# Pairing strands and packing side chains on type II secretion system protein N

A strand-rich, hydrophobic surface poses a double chemical problem: a binder must satisfy exposed backbone hydrogen-bonding groups while fitting nonpolar side chains against the surface beside them. Here the target is type II secretion system protein N from Pseudomonadota, possibly a single domain of it, and the binder is a 65-residue miniprotein.

Target: TPFTTLDLQGDVRLGWPDWRMIGQNAFGQLTVTIDSMSSRVSRVKPLGSYRAVLQAKGTDADLDLSTTQGPLFLDGHGSFGPGHGSFRGTAHAAPEQQANLAGLLNLLGHPIGNNQVSLIFGDATR

Starting binder: MSNESSFIAEFFAEILKLFQELKKALRKKGPDAVDIGKFEARFKMDGSNFKEQLKKVVEEIIKLV

The binder's first helix lies against the target, and its two strands pair with the target's backbone. All structures and binding effects below are computed, not measured. Each variant is built on the running best and compared with it.

## Variant 1

What does I8V + K23T do in the binder's first helix?

Result: Predicted binding is essentially unchanged, and the starting design stays. The shorter V8 still meets target F87 and L119 but no longer reaches F121. T23 packs against target M21, which lysine only grazes.

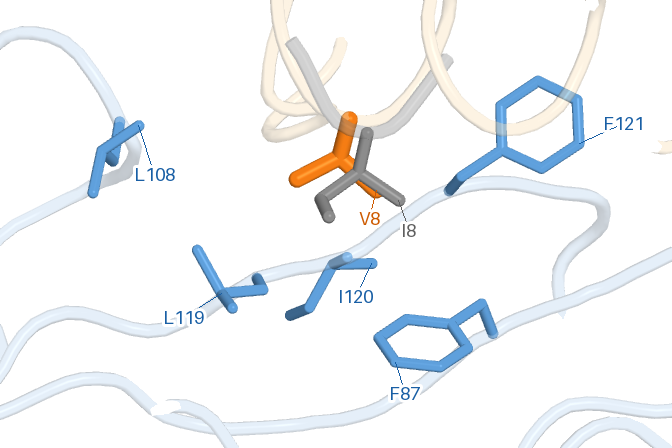
Binder I8V near target F87, L119 and F121, with the old side chain gray, the new one orange and the target blue. Dashes in these pictures mark polar contacts in a single prediction; the text goes by what most predictions agree on, which may be fewer bonds.

## Variant 2

How does E10Q + K38E, in the first helix and the loop between strands, fare?

Result: It ranks about the same and is set aside. Q10 keeps touching target F3 but loses glutamate's hydrogen bonds to T1 and F3. Binder residue 38 meets target P17 with either charge, suggesting that charge matters little there.

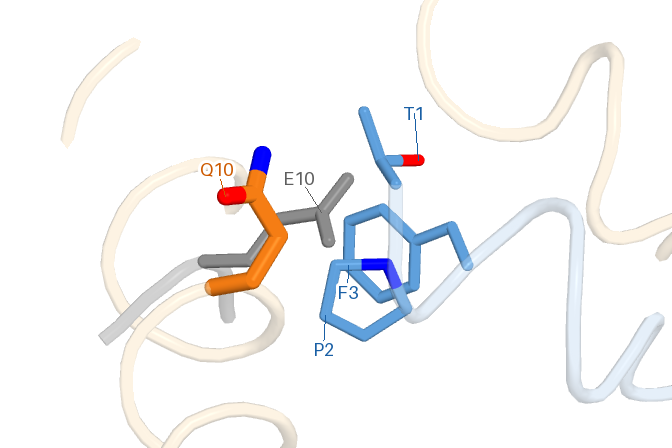
Binder E10Q near target T1, P2 and F3.

## Variant 3

What follows from D35I + F50N, in the first strand and second helix?

Result: The ranking hardly moves, so neither replacement is kept. I35 packs on target W19, and N50 hydrogen-bonds to the target's L8 backbone, where the old residues make little contact. Lost hydrogen bonds from binder E10 may offset these gains.

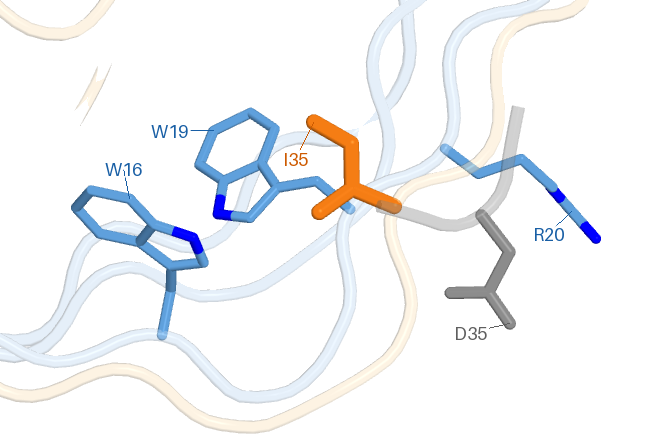
Binder D35I near target W16, W19 and R20.

## Variant 4

How does L22K + V34N, in the first helix and first strand, compare?

Result: It is predicted to bind worse and is dropped. In the running best, L22 packs on target W16, and V34 brushes target W19 through M21. Polar replacements may disturb this packing, but the variant's pose is too uncertain to tell.

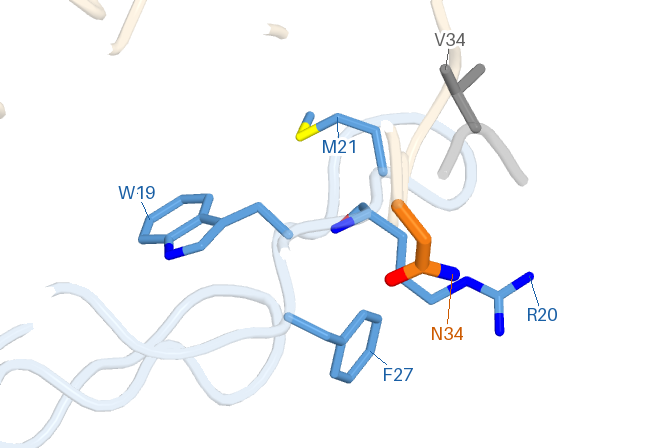
Binder V34N, laid onto the earlier design's pose, near target W19, R20 and M21.

## Variant 5

What does F7D + I8M do early in the first helix?

Result: The variant ranks worse and is discarded, with no reliable pose. Binder F7 normally sits among target P2, F3, L6 and L108, with I8 against F87, L119 and F121. Burying aspartate there is probably costly, though methionine may contribute.

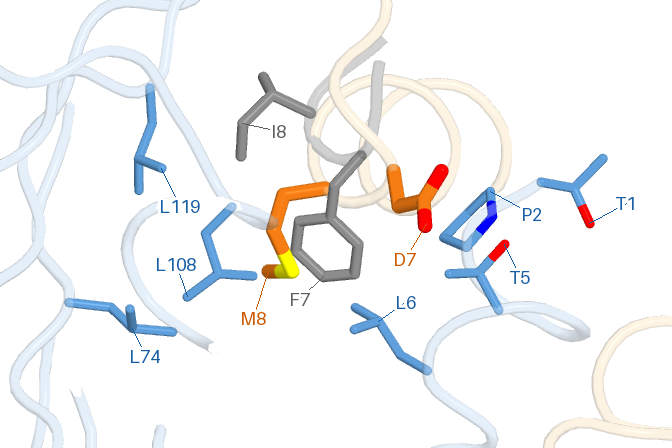
Binder F7D + I8M near target P2, L6, L108 and L119.

## Variant 6

What comes of A9M + M45E, in the first helix and second strand?

Result: Predicted binding is about level, and the running best stands. M9 meets target F121 as alanine does. E45 gives up methionine's packing on target L8, Q9, V12 and I34 and its backbone bond to G10. New packing by binder F11, L18 and L22 may compensate.

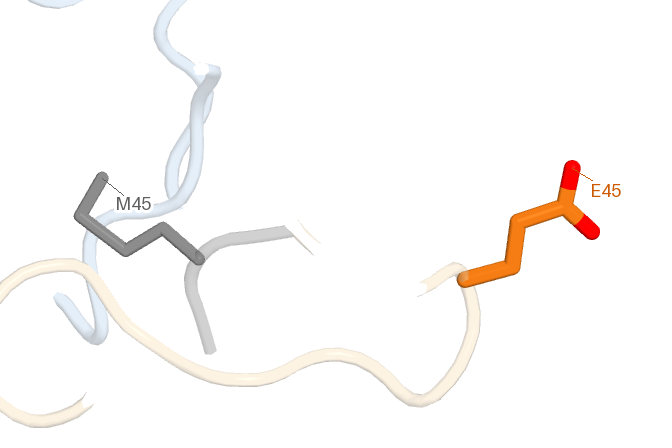
Binder M45E, with the old binder laid onto the new pose and no target residue close enough to draw.

## Variant 7

How does L18F + K38R, in the first helix and the loop between strands, fare?

Result: Predicted binding is improved, making this the running best. The larger F18 reaches target L14 as well as L30, and R38 adds a backbone hydrogen bond to its packing on target P17. Either fuller nonpolar contact or better backbone pairing could be responsible.

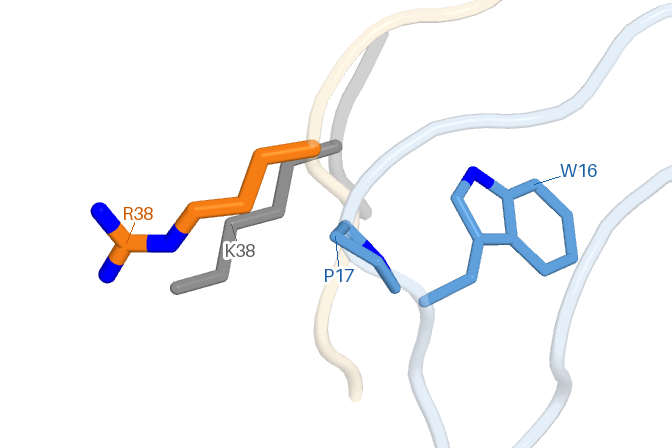
Binder K38R near target W16 and P17.

## Variant 8

What does G37L + F43M do, with a replacement in each strand?

Result: It is inferior by the score and is not kept. Beforehand, G37's backbone hydrogen-bonds to target W16, while F43 pairs with and packs on target V12. Methionine may fit there less well than a ring, but no dependable pose shows this.

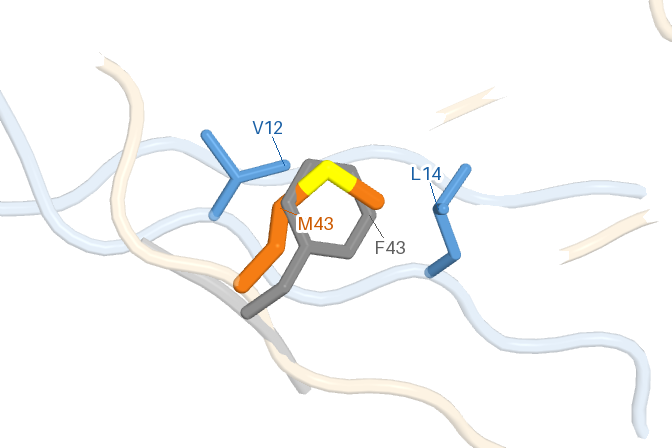
Binder F43M near target V12 and L14.

## Variant 9

What follows from L16K + L26K along the first helix?

Result: The pair ranks worse and is dropped. The leucines rest on target F80 and M21, respectively. Charged lysines probably suit these nonpolar partners poorly, although the variant cannot be placed with confidence.

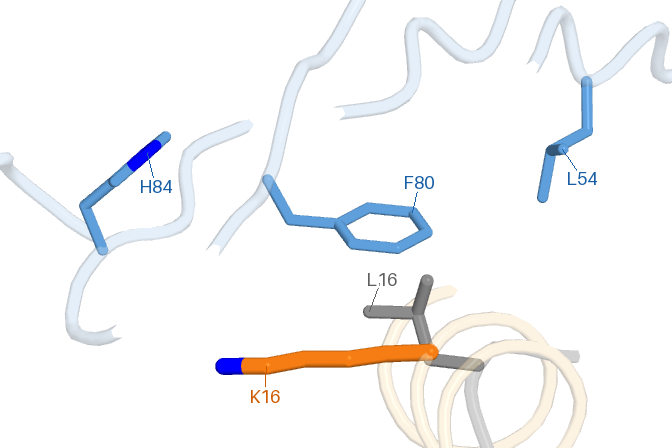
Binder L16K near target L54, F80 and H84.

## Variant 10

How does E4D + G37V, in the opening loop and first strand, compare?

Result: Predicted binding is much the same, so neither is retained. D4 only skims target H110 and I120, where E4 has no steady contact. V37 packs on and pairs with target W19, whereas glycine bonds to W16. Position 37 apparently need not be glycine.

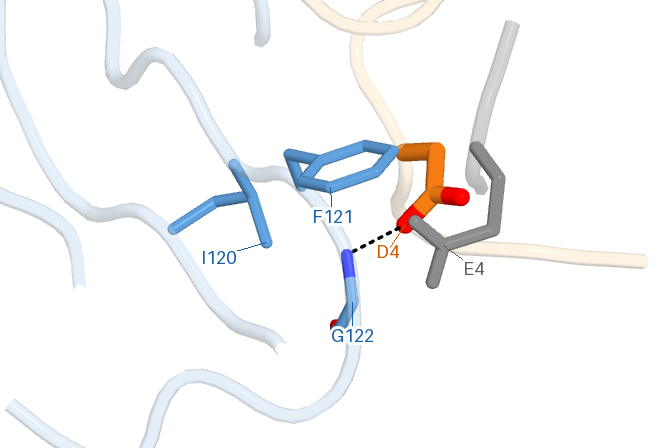
Binder E4D near target I120, F121 and G122.

## Variant 11

What does F43R + D46T do in the second strand?

Result: It is predicted to bind worse and is discarded, its pose uncertain. Binder D46 has little to lose, merely brushing target L8. Suspicion falls on removing F43's ring from target V12, as in variant 8, though neither variant isolates that change.

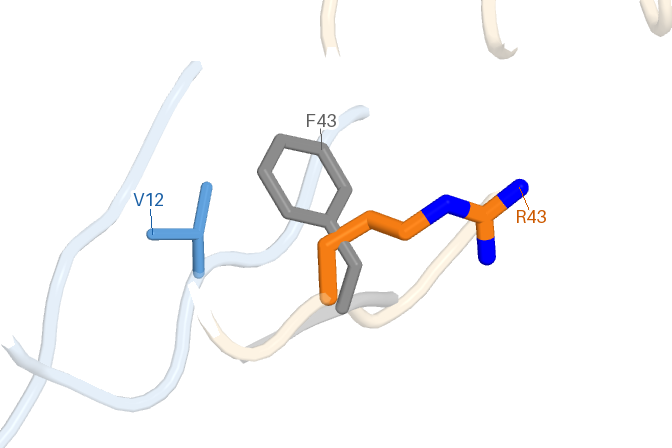
Binder F43R near target V12.

## Variant 12

What comes of F19L + I36L, in the first helix and first strand?

Result: This variant ranks far better and becomes the running best. L19 keeps target W19 and L54, trading A26 and A56 for L30. L36 retains isoleucine's W16 contact and W19 backbone bond, and adds packing on target W19. Binder S5 also gains hydrogen bonds to target S118 and I120. Everything exchanged is hydrophobic, so better shape matching is a plausible cause.

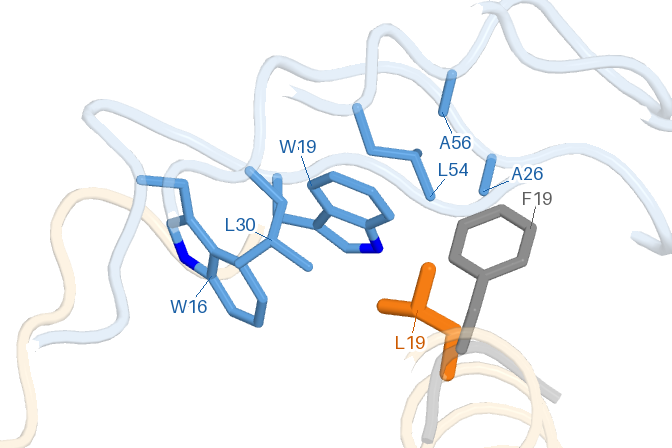
Binder F19L near target W19, A26, L30, L54 and A56.

## Variant 13

How does F12M + I61M, with a replacement in each helix, fare?

Result: Predicted binding is greatly reduced, and the pair is dropped. M12 keeps target F87 and F121 but shifts from A52 and L63 toward F80 and S86. Binder residue 61 meets target W16 either way. A flexible methionine may fill the site at 12 less well than a rigid ring.

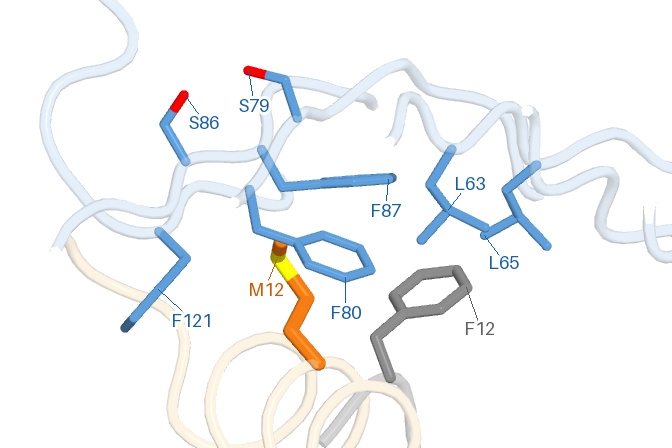
Binder F12M near target L63, F80, S86, F87 and F121.

## Variant 14

What does F7P + A41S do in the first helix and second strand?

Result: It ranks far worse and is set aside. P7 keeps target L6 and L108 and gains P2, but loses F3 and L8. Nearby, binder S5 loses its hold on target S118 through I120. S41 preserves alanine's backbone bond to target L14. Proline, lacking both an aromatic ring and a backbone NH, seems the likelier cause.

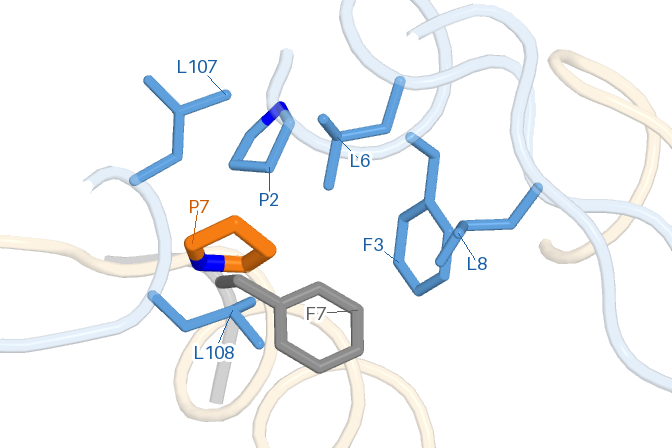
Binder F7P near target F3, L6, L8 and L108.

## Variant 15

How does M45L + K51R, in the second strand and second helix, compare?

Result: It is superior by the score and takes over as the running best. L45 keeps target L8 and the G10 backbone bond but loses I34. Neither residue at 51 touches the target steadily. Binder N3 newly meets target H110, yet the contacts offer no clear explanation.

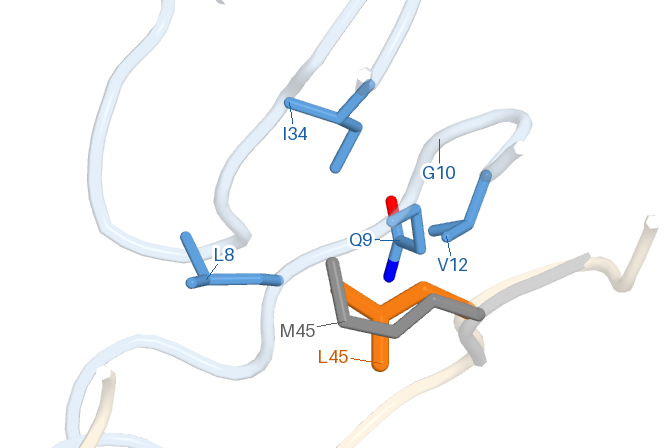
Binder M45L near target L8, G10 and I34.

## Variant 16

What follows from L16Q + K24D in the first helix?

Result: Predicted binding is reduced, so both are left behind. Q16 still meets target F80, and position 24 makes no steady contact before or after. Binder F11, F12 and L19 each lose some packing. As with lysine in variant 9, a polar group may suit target F80 less well than leucine.

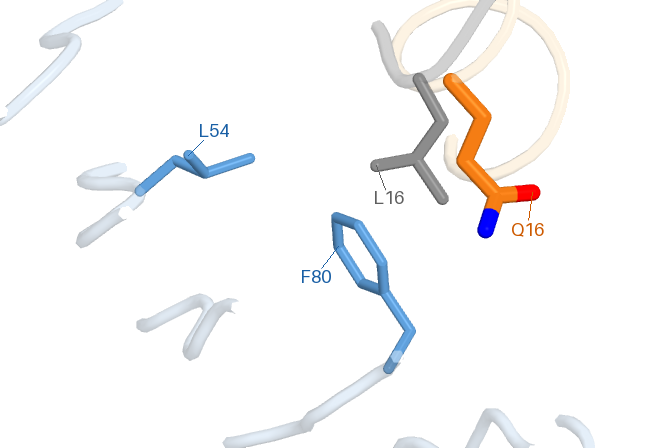
Binder L16Q near target L54 and F80.

## Variant 17

What does L36Y + A41L do, with a replacement in each strand?

Result: It is predicted to bind far worse and is discarded. Binder L36 ordinarily nestles against target W16 and W19, while A41 pairs with target L14. Larger side chains could crowd this pairing, but there is no trustworthy pose to check.

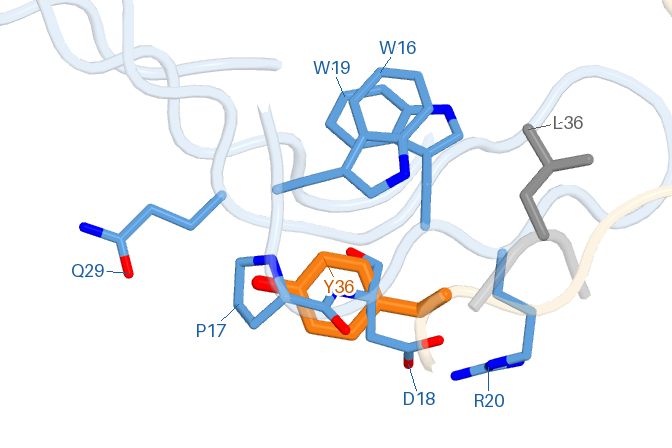
Binder L36Y, laid onto the earlier design's pose, near target W16, W19 and R20.

## Variant 18

How does I8K + G47H, in the first helix and the loop after the second strand, fare?

Result: The variant ranks far worse and is dropped. Lysine brings charge to I8's nonpolar site among target F87, L119 and F121, while histidine may hinder G47's backbone bond to target L8. With the pose in doubt, both explanations are tentative.

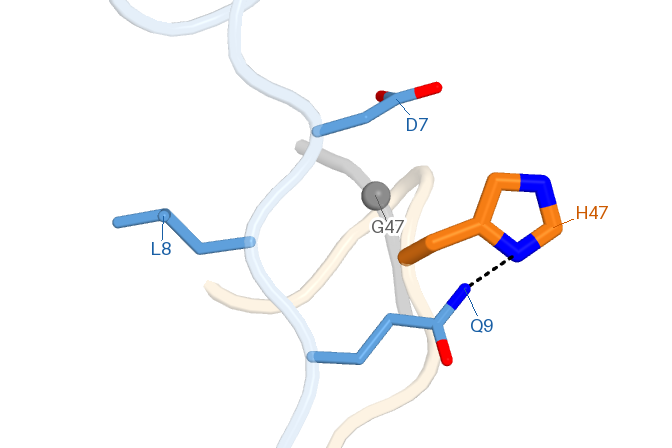
Binder G47H near target D7, L8 and Q9.

## What the target wants

The overall best is variant 15, carrying L18F + F19L + I36L + K38R + M45L + K51R. It ranks far better than the start, and its predicted interface is confident.

Final binder: MSNESSFIAEFFAEILKFLQELKKALRKKGPDAVDLGRFEARFKLDGSNFREQLKKVVEEIIKLV

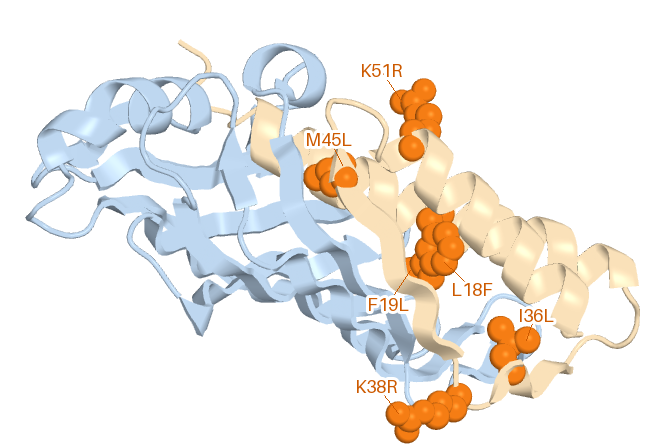
The final complex, with the target pale blue, the binder pale orange and side chains that differ from the start as orange spheres.

The predictions favor a hydrophobic first helix: phenylalanine at binder positions 7 and 12, isoleucine or valine at 8, and leucine at 16. The pairs F18 with R38 and L19 with L36 improve the ranking, with F18, L19 and L36 packing around target W16 and W19. Binder L22 and L26 extend this surface to target M21.

They also favor backbone pairing from binder V34 through G47 along target M21 through L8, with small A41, aromatic F43 and leucine at 45. Binder positions 4, 9, 10 and 35 appear more tolerant.

The predictions argue against charged or polar side chains on the helix's packing face, proline at 7, and extra bulk at 36 and 41 together. Because every variant makes paired replacements, preferences at single positions remain inferences.